The target is a DUF4258 domain-containing protein from the Patescibacteria group.

Target sequence: MAKFIQSANLFEVRSVLGKNIRTTKRYWEFIVKFKHAELENKLPEVLKTIQKAQFVYQDTEHKEIFLYYYKINKHWICAVCRHLSQDGFLVTAYLTAKSKRRGIKVWPKKK

Starting binder sequence: GEEERKLIKKLKREGKEMNKLPYRLEVEEVGDSKKNKKKREKIKKKYEETKPEYVELFVEQELNILAQQQ

All structures and binding effects described here are computed, and only experiments could confirm them.

## Mutant 1: Y47Q+A67V

Against the parent, here the starting design, Y47Q+A67V is predicted to make a poorer binder. Both swaps lie in the binder's second helix, where Y47 rests against target K35 and A67 has no lasting partner. The mutant cannot be placed reliably on the target. Losing the aromatic ring beside the lysine may be costly, but valine also suits a helix less well than alanine, and either swap could be responsible.

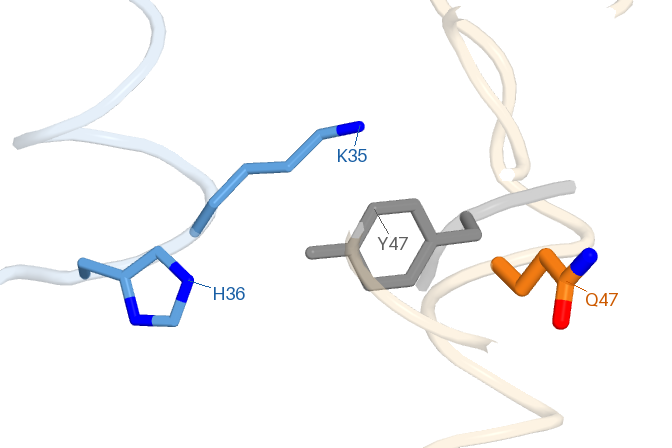
Y47Q laid onto the parent's pose near target K35 and H36, with the old side chain gray, the new one orange and target residues blue. These views use one predicted model apiece and draw its polar contacts as dashes; the description keeps to bonds found in a majority of the models.

## Mutant 2: Y54I+F58W

If Y54I+F58W is introduced, binding is expected to stay about the same. In the second helix, Y54 lies against target Y27 and F30, and F58 against target F89. The smaller I54 keeps only F30, while the larger W58 reaches Y27 as well as F89. One side chain seems to take over the aromatic surface that the other gives up. The parent is unchanged.

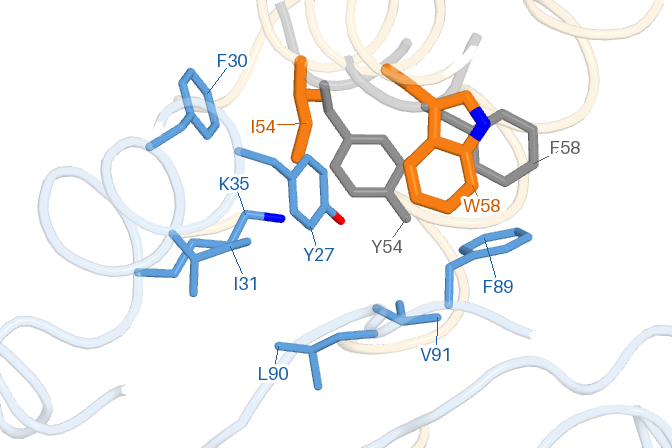
Y54I+F58W with nearby target residues, including Y27, F30 and F89.

## Mutant 3: L21F

The L21F mutant loses a great deal of predicted affinity. L21, in the first helix, makes a nonpolar contact with target I65, and with phenylalanine there the model finds no dependable binding arrangement. Both side chains are hydrophobic, so shape is the likelier problem: a broad, rigid ring may not fit where a branched leucine does.

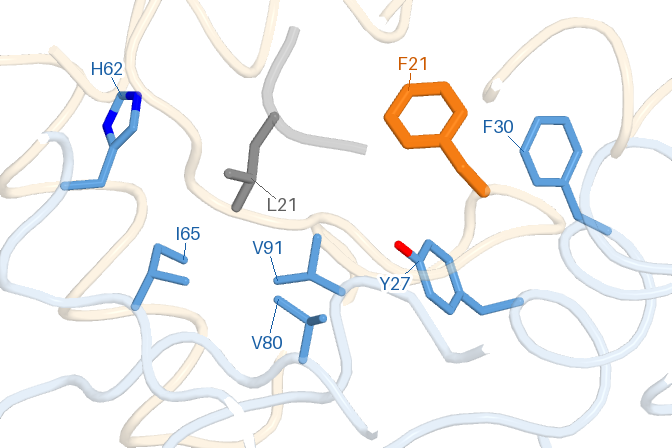
L21F laid onto the parent's pose among target residues including H62, I65 and V80.

## Mutant 4: K46F+L57W

The calculations suggest that K46F+L57W leaves affinity lower. In the parent's second helix, K46 leans on target K35 and hydrogen-bonds to its backbone, while L57 nestles against target R26, Y27 and F30. Phenylalanine cannot donate that bond, and tryptophan needs much more room than leucine. The mutant's position on the target is uncertain, and the two effects cannot be separated.

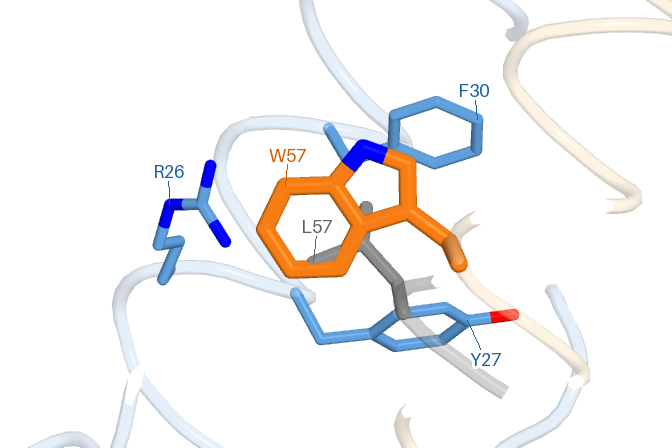
L57W beside target R26, Y27 and F30.

## Mutant 5: E60Y

For E60Y, the model reports severely impaired binding. E60, in the second helix, forms a salt bridge with target R26, and the tyrosine mutant yields no trustworthy complex. An aromatic ring can stack on arginine, but it offers no negative charge, which is probably what this site favors.

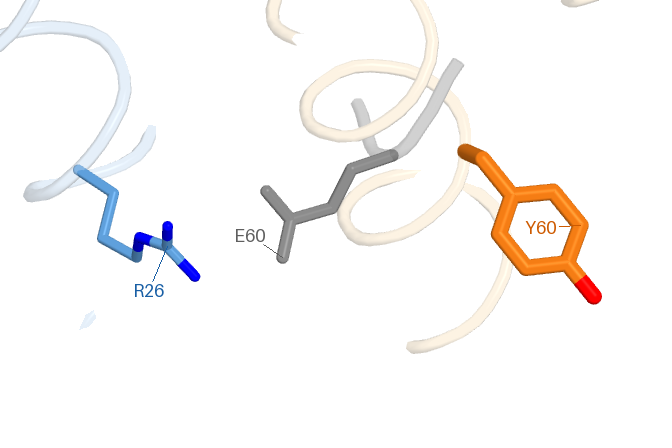
E60Y beside target R26.

## Mutant 6: K46R

K46R brings neither gain nor loss in predicted binding, and the parent stays. The second-helix lysine's hydrogen bond to the backbone of target K35 disappears, and arginine only grazes target F34 and K35. Binder N19 also loses its hydrogen bond to K35. These bonds appear dispensable here, a reminder that a visible contact need not contribute much.

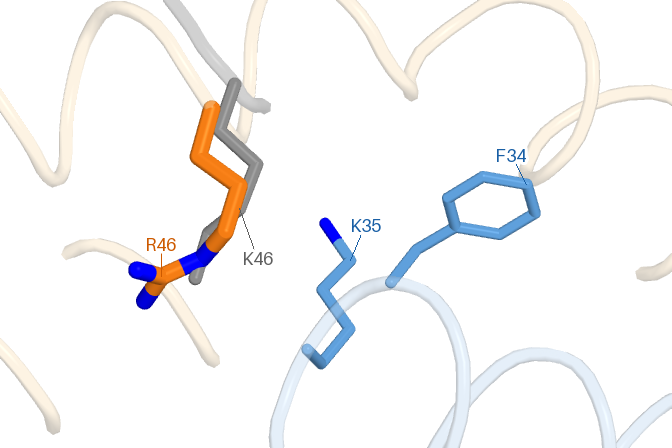
K46R near target F34 and K35.

## Mutant 7: P22E

Compared with the parent, P22E is predicted to make a far better binder. P22 sits in the first helix against V91 and T92 on a target strand. Glutamate keeps those contacts and adds a salt bridge to target K35, which no longer hydrogen-bonds to binder N19. Nearby, binder M18 moves from target R82 and V91 to H62.

The likely benefit is that glutamate's methylene groups cover the strand while its carboxylate meets the lysine. Replacing proline also restores a backbone NH, which may steady the helix. This mutant becomes the parent.

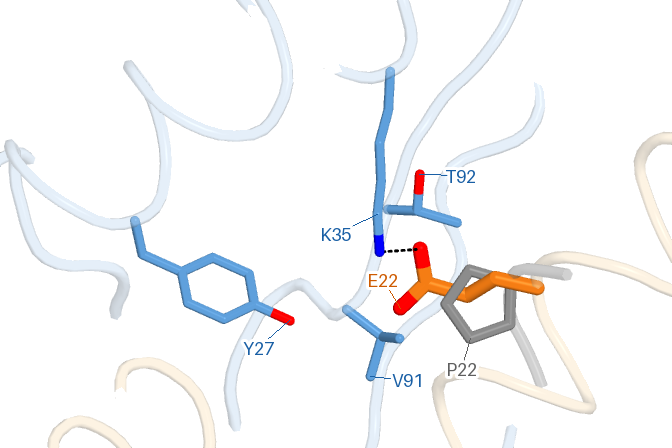
P22E among target Y27, K35, V91 and T92.

## Mutant 8: E60Y with E22 in place

If E60Y is introduced into the new parent, binding is expected to weaken. This time the complex can be examined: Y60 gives up the salt bridge to target R26 and settles against target I5. Farther along the second helix, N64 and Q68 lose their hydrogen bonds to target N9. The new nonpolar contact apparently cannot repay these losses, and E60 is retained.

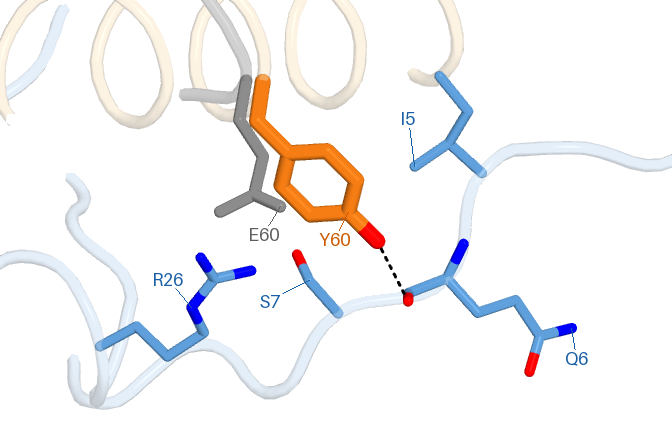
E60Y near target I5, Q6, S7 and R26.

## Mutant 9: Y54F+Q69K

The Y54F+Q69K mutant suffers a large drop in predicted affinity, and its placement on the target is unreliable. In this parent, Y54 hydrogen-bonds to target Y27 and lies against Y27, F30 and K35. Phenylalanine keeps the bulk but lacks the hydroxyl. Q69, in the binder's C-terminal tail, merely brushes target S85 and D87, and lysine would add a positive charge near an already basic surface. Neither swap can be singled out.

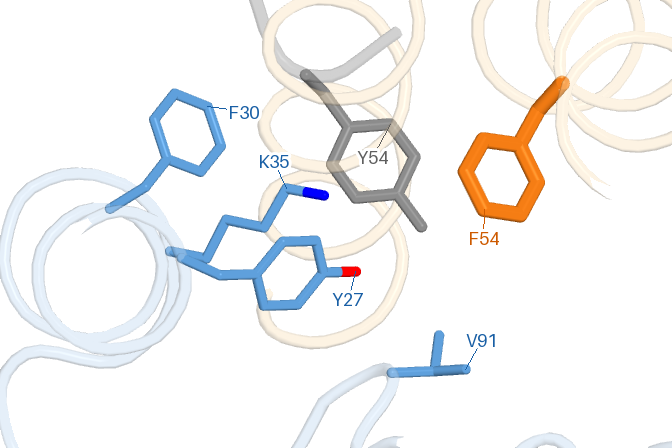
Y54F laid onto the parent's pose among target Y27, F30, K35 and V91.

## Mutant 10: E14R+Q69P

By the model's estimate, E14R+Q69P leaves affinity much lower. E14, in the first helix, forms a salt bridge with target R82, so arginine would turn attraction into repulsion. Proline at 69 removes little direct contact, although it could disturb the end of the second helix. Charge reversal is a plausible cause, but with paired swaps and no credible complex to inspect, it remains an inference.

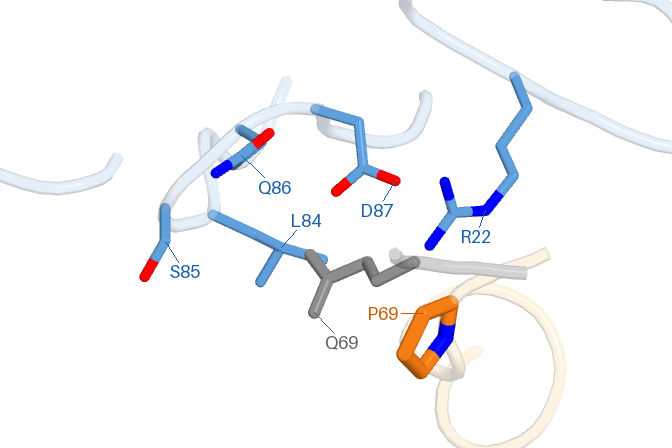
Q69P near target R22, L84, S85, Q86 and D87.

## Mutant 11: F58Y+I65T

The prediction for F58Y+I65T is improved binding. Both swaps add a hydroxyl to the second helix. F58 lies against target R82 and F89, and Y58 keeps the F89 contact while hydrogen-bonding to R82. Binder I65 touches target L84 and F89, whereas T65 meets target R22 and hydrogen-bonds to it. Binder M18 also regains target V91.

Hydroxyl groups plausibly suit these sites, where arginines border hydrophobic surface, though the share due to each swap is unknown. Both pass into the new parent.

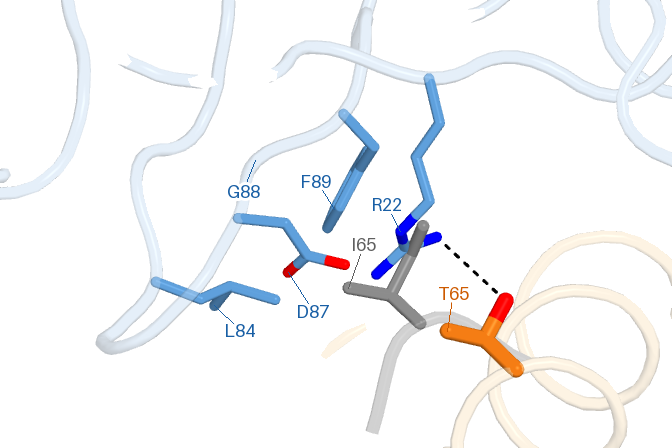
I65T among target R22, L84, D87, G88 and F89.

## Mutant 12: E22F

E22F is set aside, as it is predicted to bind far worse. Phenylalanine still covers target V91 and T92, but glutamate's packing and salt bridge with target K35 are gone. The return of binder N19's hydrogen bond to K35 does not compensate. Proline and phenylalanine both touch the strand and both fare much worse than glutamate, which points to the charge as important.

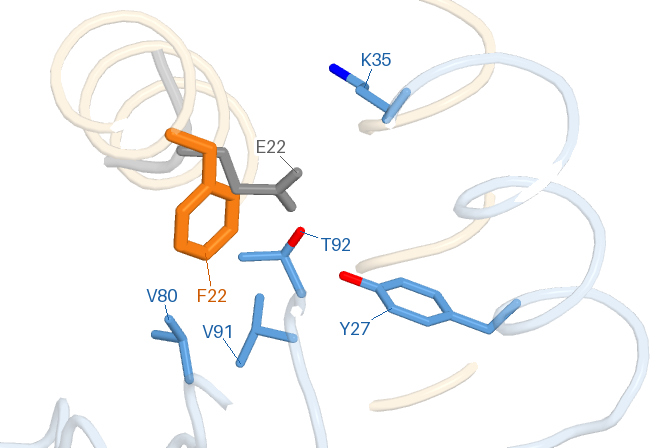
E22F among target Y27, K35, V80, V91 and T92.

## Mutant 13: E14W+Y58N

Against the parent, E14W+Y58N is predicted to make a much poorer binder. W14 rests on target E64 and R82 in place of the salt bridge to R82. N58 loses tyrosine's hydrogen bond to the same arginine and scarcely reaches target Y27 and F89. The binder shifts on the target, and its M18 leaves V91. Withdrawing polar partners from R82 while removing a ring from F89 probably undermines this region, but the swaps' separate costs are unresolved.

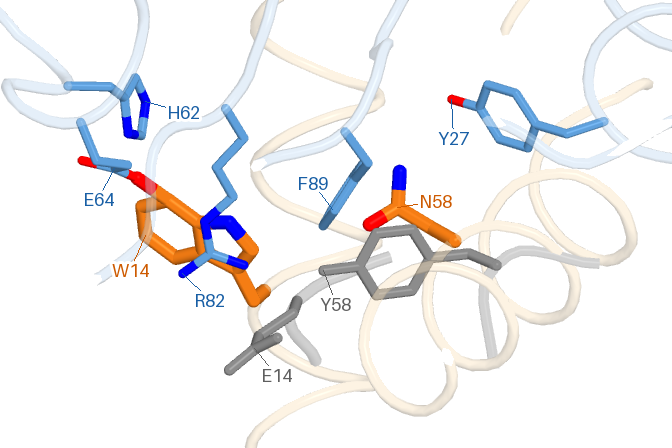
E14W+Y58N with target Y27, H62, E64, R82 and F89.

## Mutant 14: N19H

With N19H introduced, binding is expected to weaken. In this parent, N19 of the first helix makes only glancing contact with target K35, and histidine does the same. The contacts do not explain the decline, and asparagine stays.

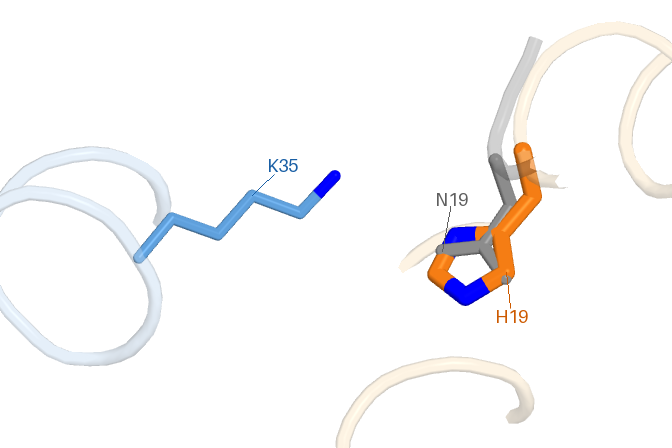
N19H near target K35.

## Mutant 15: Y54S

The Y54S mutant gains predicted affinity and becomes the parent. Serine gives up tyrosine's packing and hydrogen bond with target Y27, stays against F30 and forms a hydrogen bond to target K35. Binder Q61 gains contact with target T23 and F89, while binder L25 leaves target V80.

A large ring is therefore unnecessary at 54, as the isoleucine mutant also suggested. A small polar side chain may serve the lysine better and let the second helix reseat. The failure of Y54F+Q69K cannot simply be read as a need for tyrosine's bond to Y27.

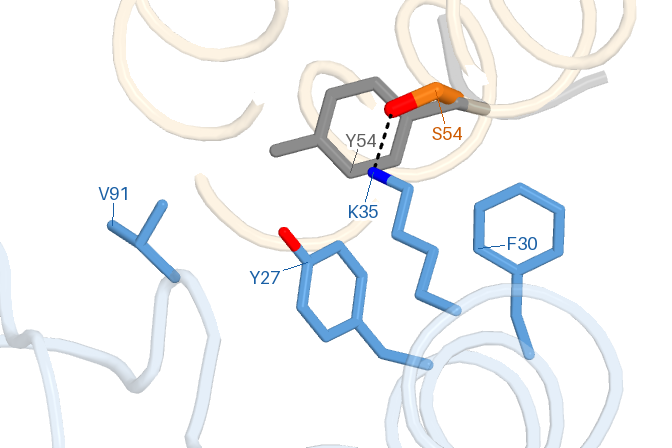
Y54S among target Y27, F30, K35 and V91.

## Mutant 16: L21F in the S54 parent

It would seem from the model that L21F again leaves affinity much lower. F21 keeps leucine's contact with target I65 and adds H62, but the binder moves. Its M18 loses H62, and on the other helix Q61 loses target T23 and a hydrogen bond to the backbone of target T24. The ring probably acts as a wedge, gaining a local contact at the expense of the wider fit. Leucine is retained.

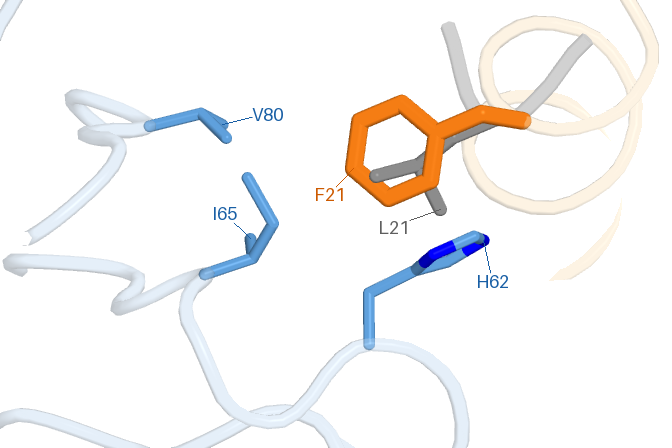
L21F beside target H62, I65 and V80.

## What the predictions favor

The best design carries P22E+Y54S+F58Y+I65T. It is predicted to bind far better than the starting design, with a confidently modelled interface.

Final binder sequence: GEEERKLIKKLKREGKEMNKLEYRLEVEEVGDSKKNKKKREKIKKKYEETKPESVELYVEQELNTLAQQQ

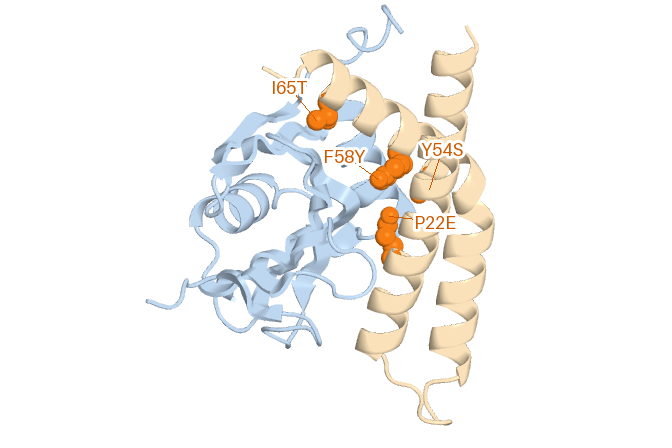
The final complex, with the target pale blue, the binder pale orange and the side chains that differ from the start shown as orange spheres.

The predictions favor two helices that cover the target's hydrophobic patches and supply partners for the basic residues around them. The clearest preferences are glutamate at binder position 22, spanning target V91, T92 and K35, and glutamate at 60, facing target R26. Position 21 favors leucine against target I65, and position 54 favors a small, polar serine between target F30 and K35.

Evidence from paired swaps is less direct. It supports an aromatic ring at binder position 58 over target F89, with tyrosine also reaching R82, and threonine at 65. In the final model T65 lies against target L84, G88 and F89, so its bond to R22 may not be essential. Binder Y47 against target K35 and L57 against target Y27 and F30 are reasonable to keep. So is E14, although its salt bridge is not a feature of the final model.

The swaps to avoid are aromatic replacements for binder E22 or E60, phenylalanine at 21 and, for reasons that remain unclear, histidine at 19. Positive charge facing target R82 is also suspect. Across these predictions, matching charge and shape serves the binder better than adding hydrophobic bulk.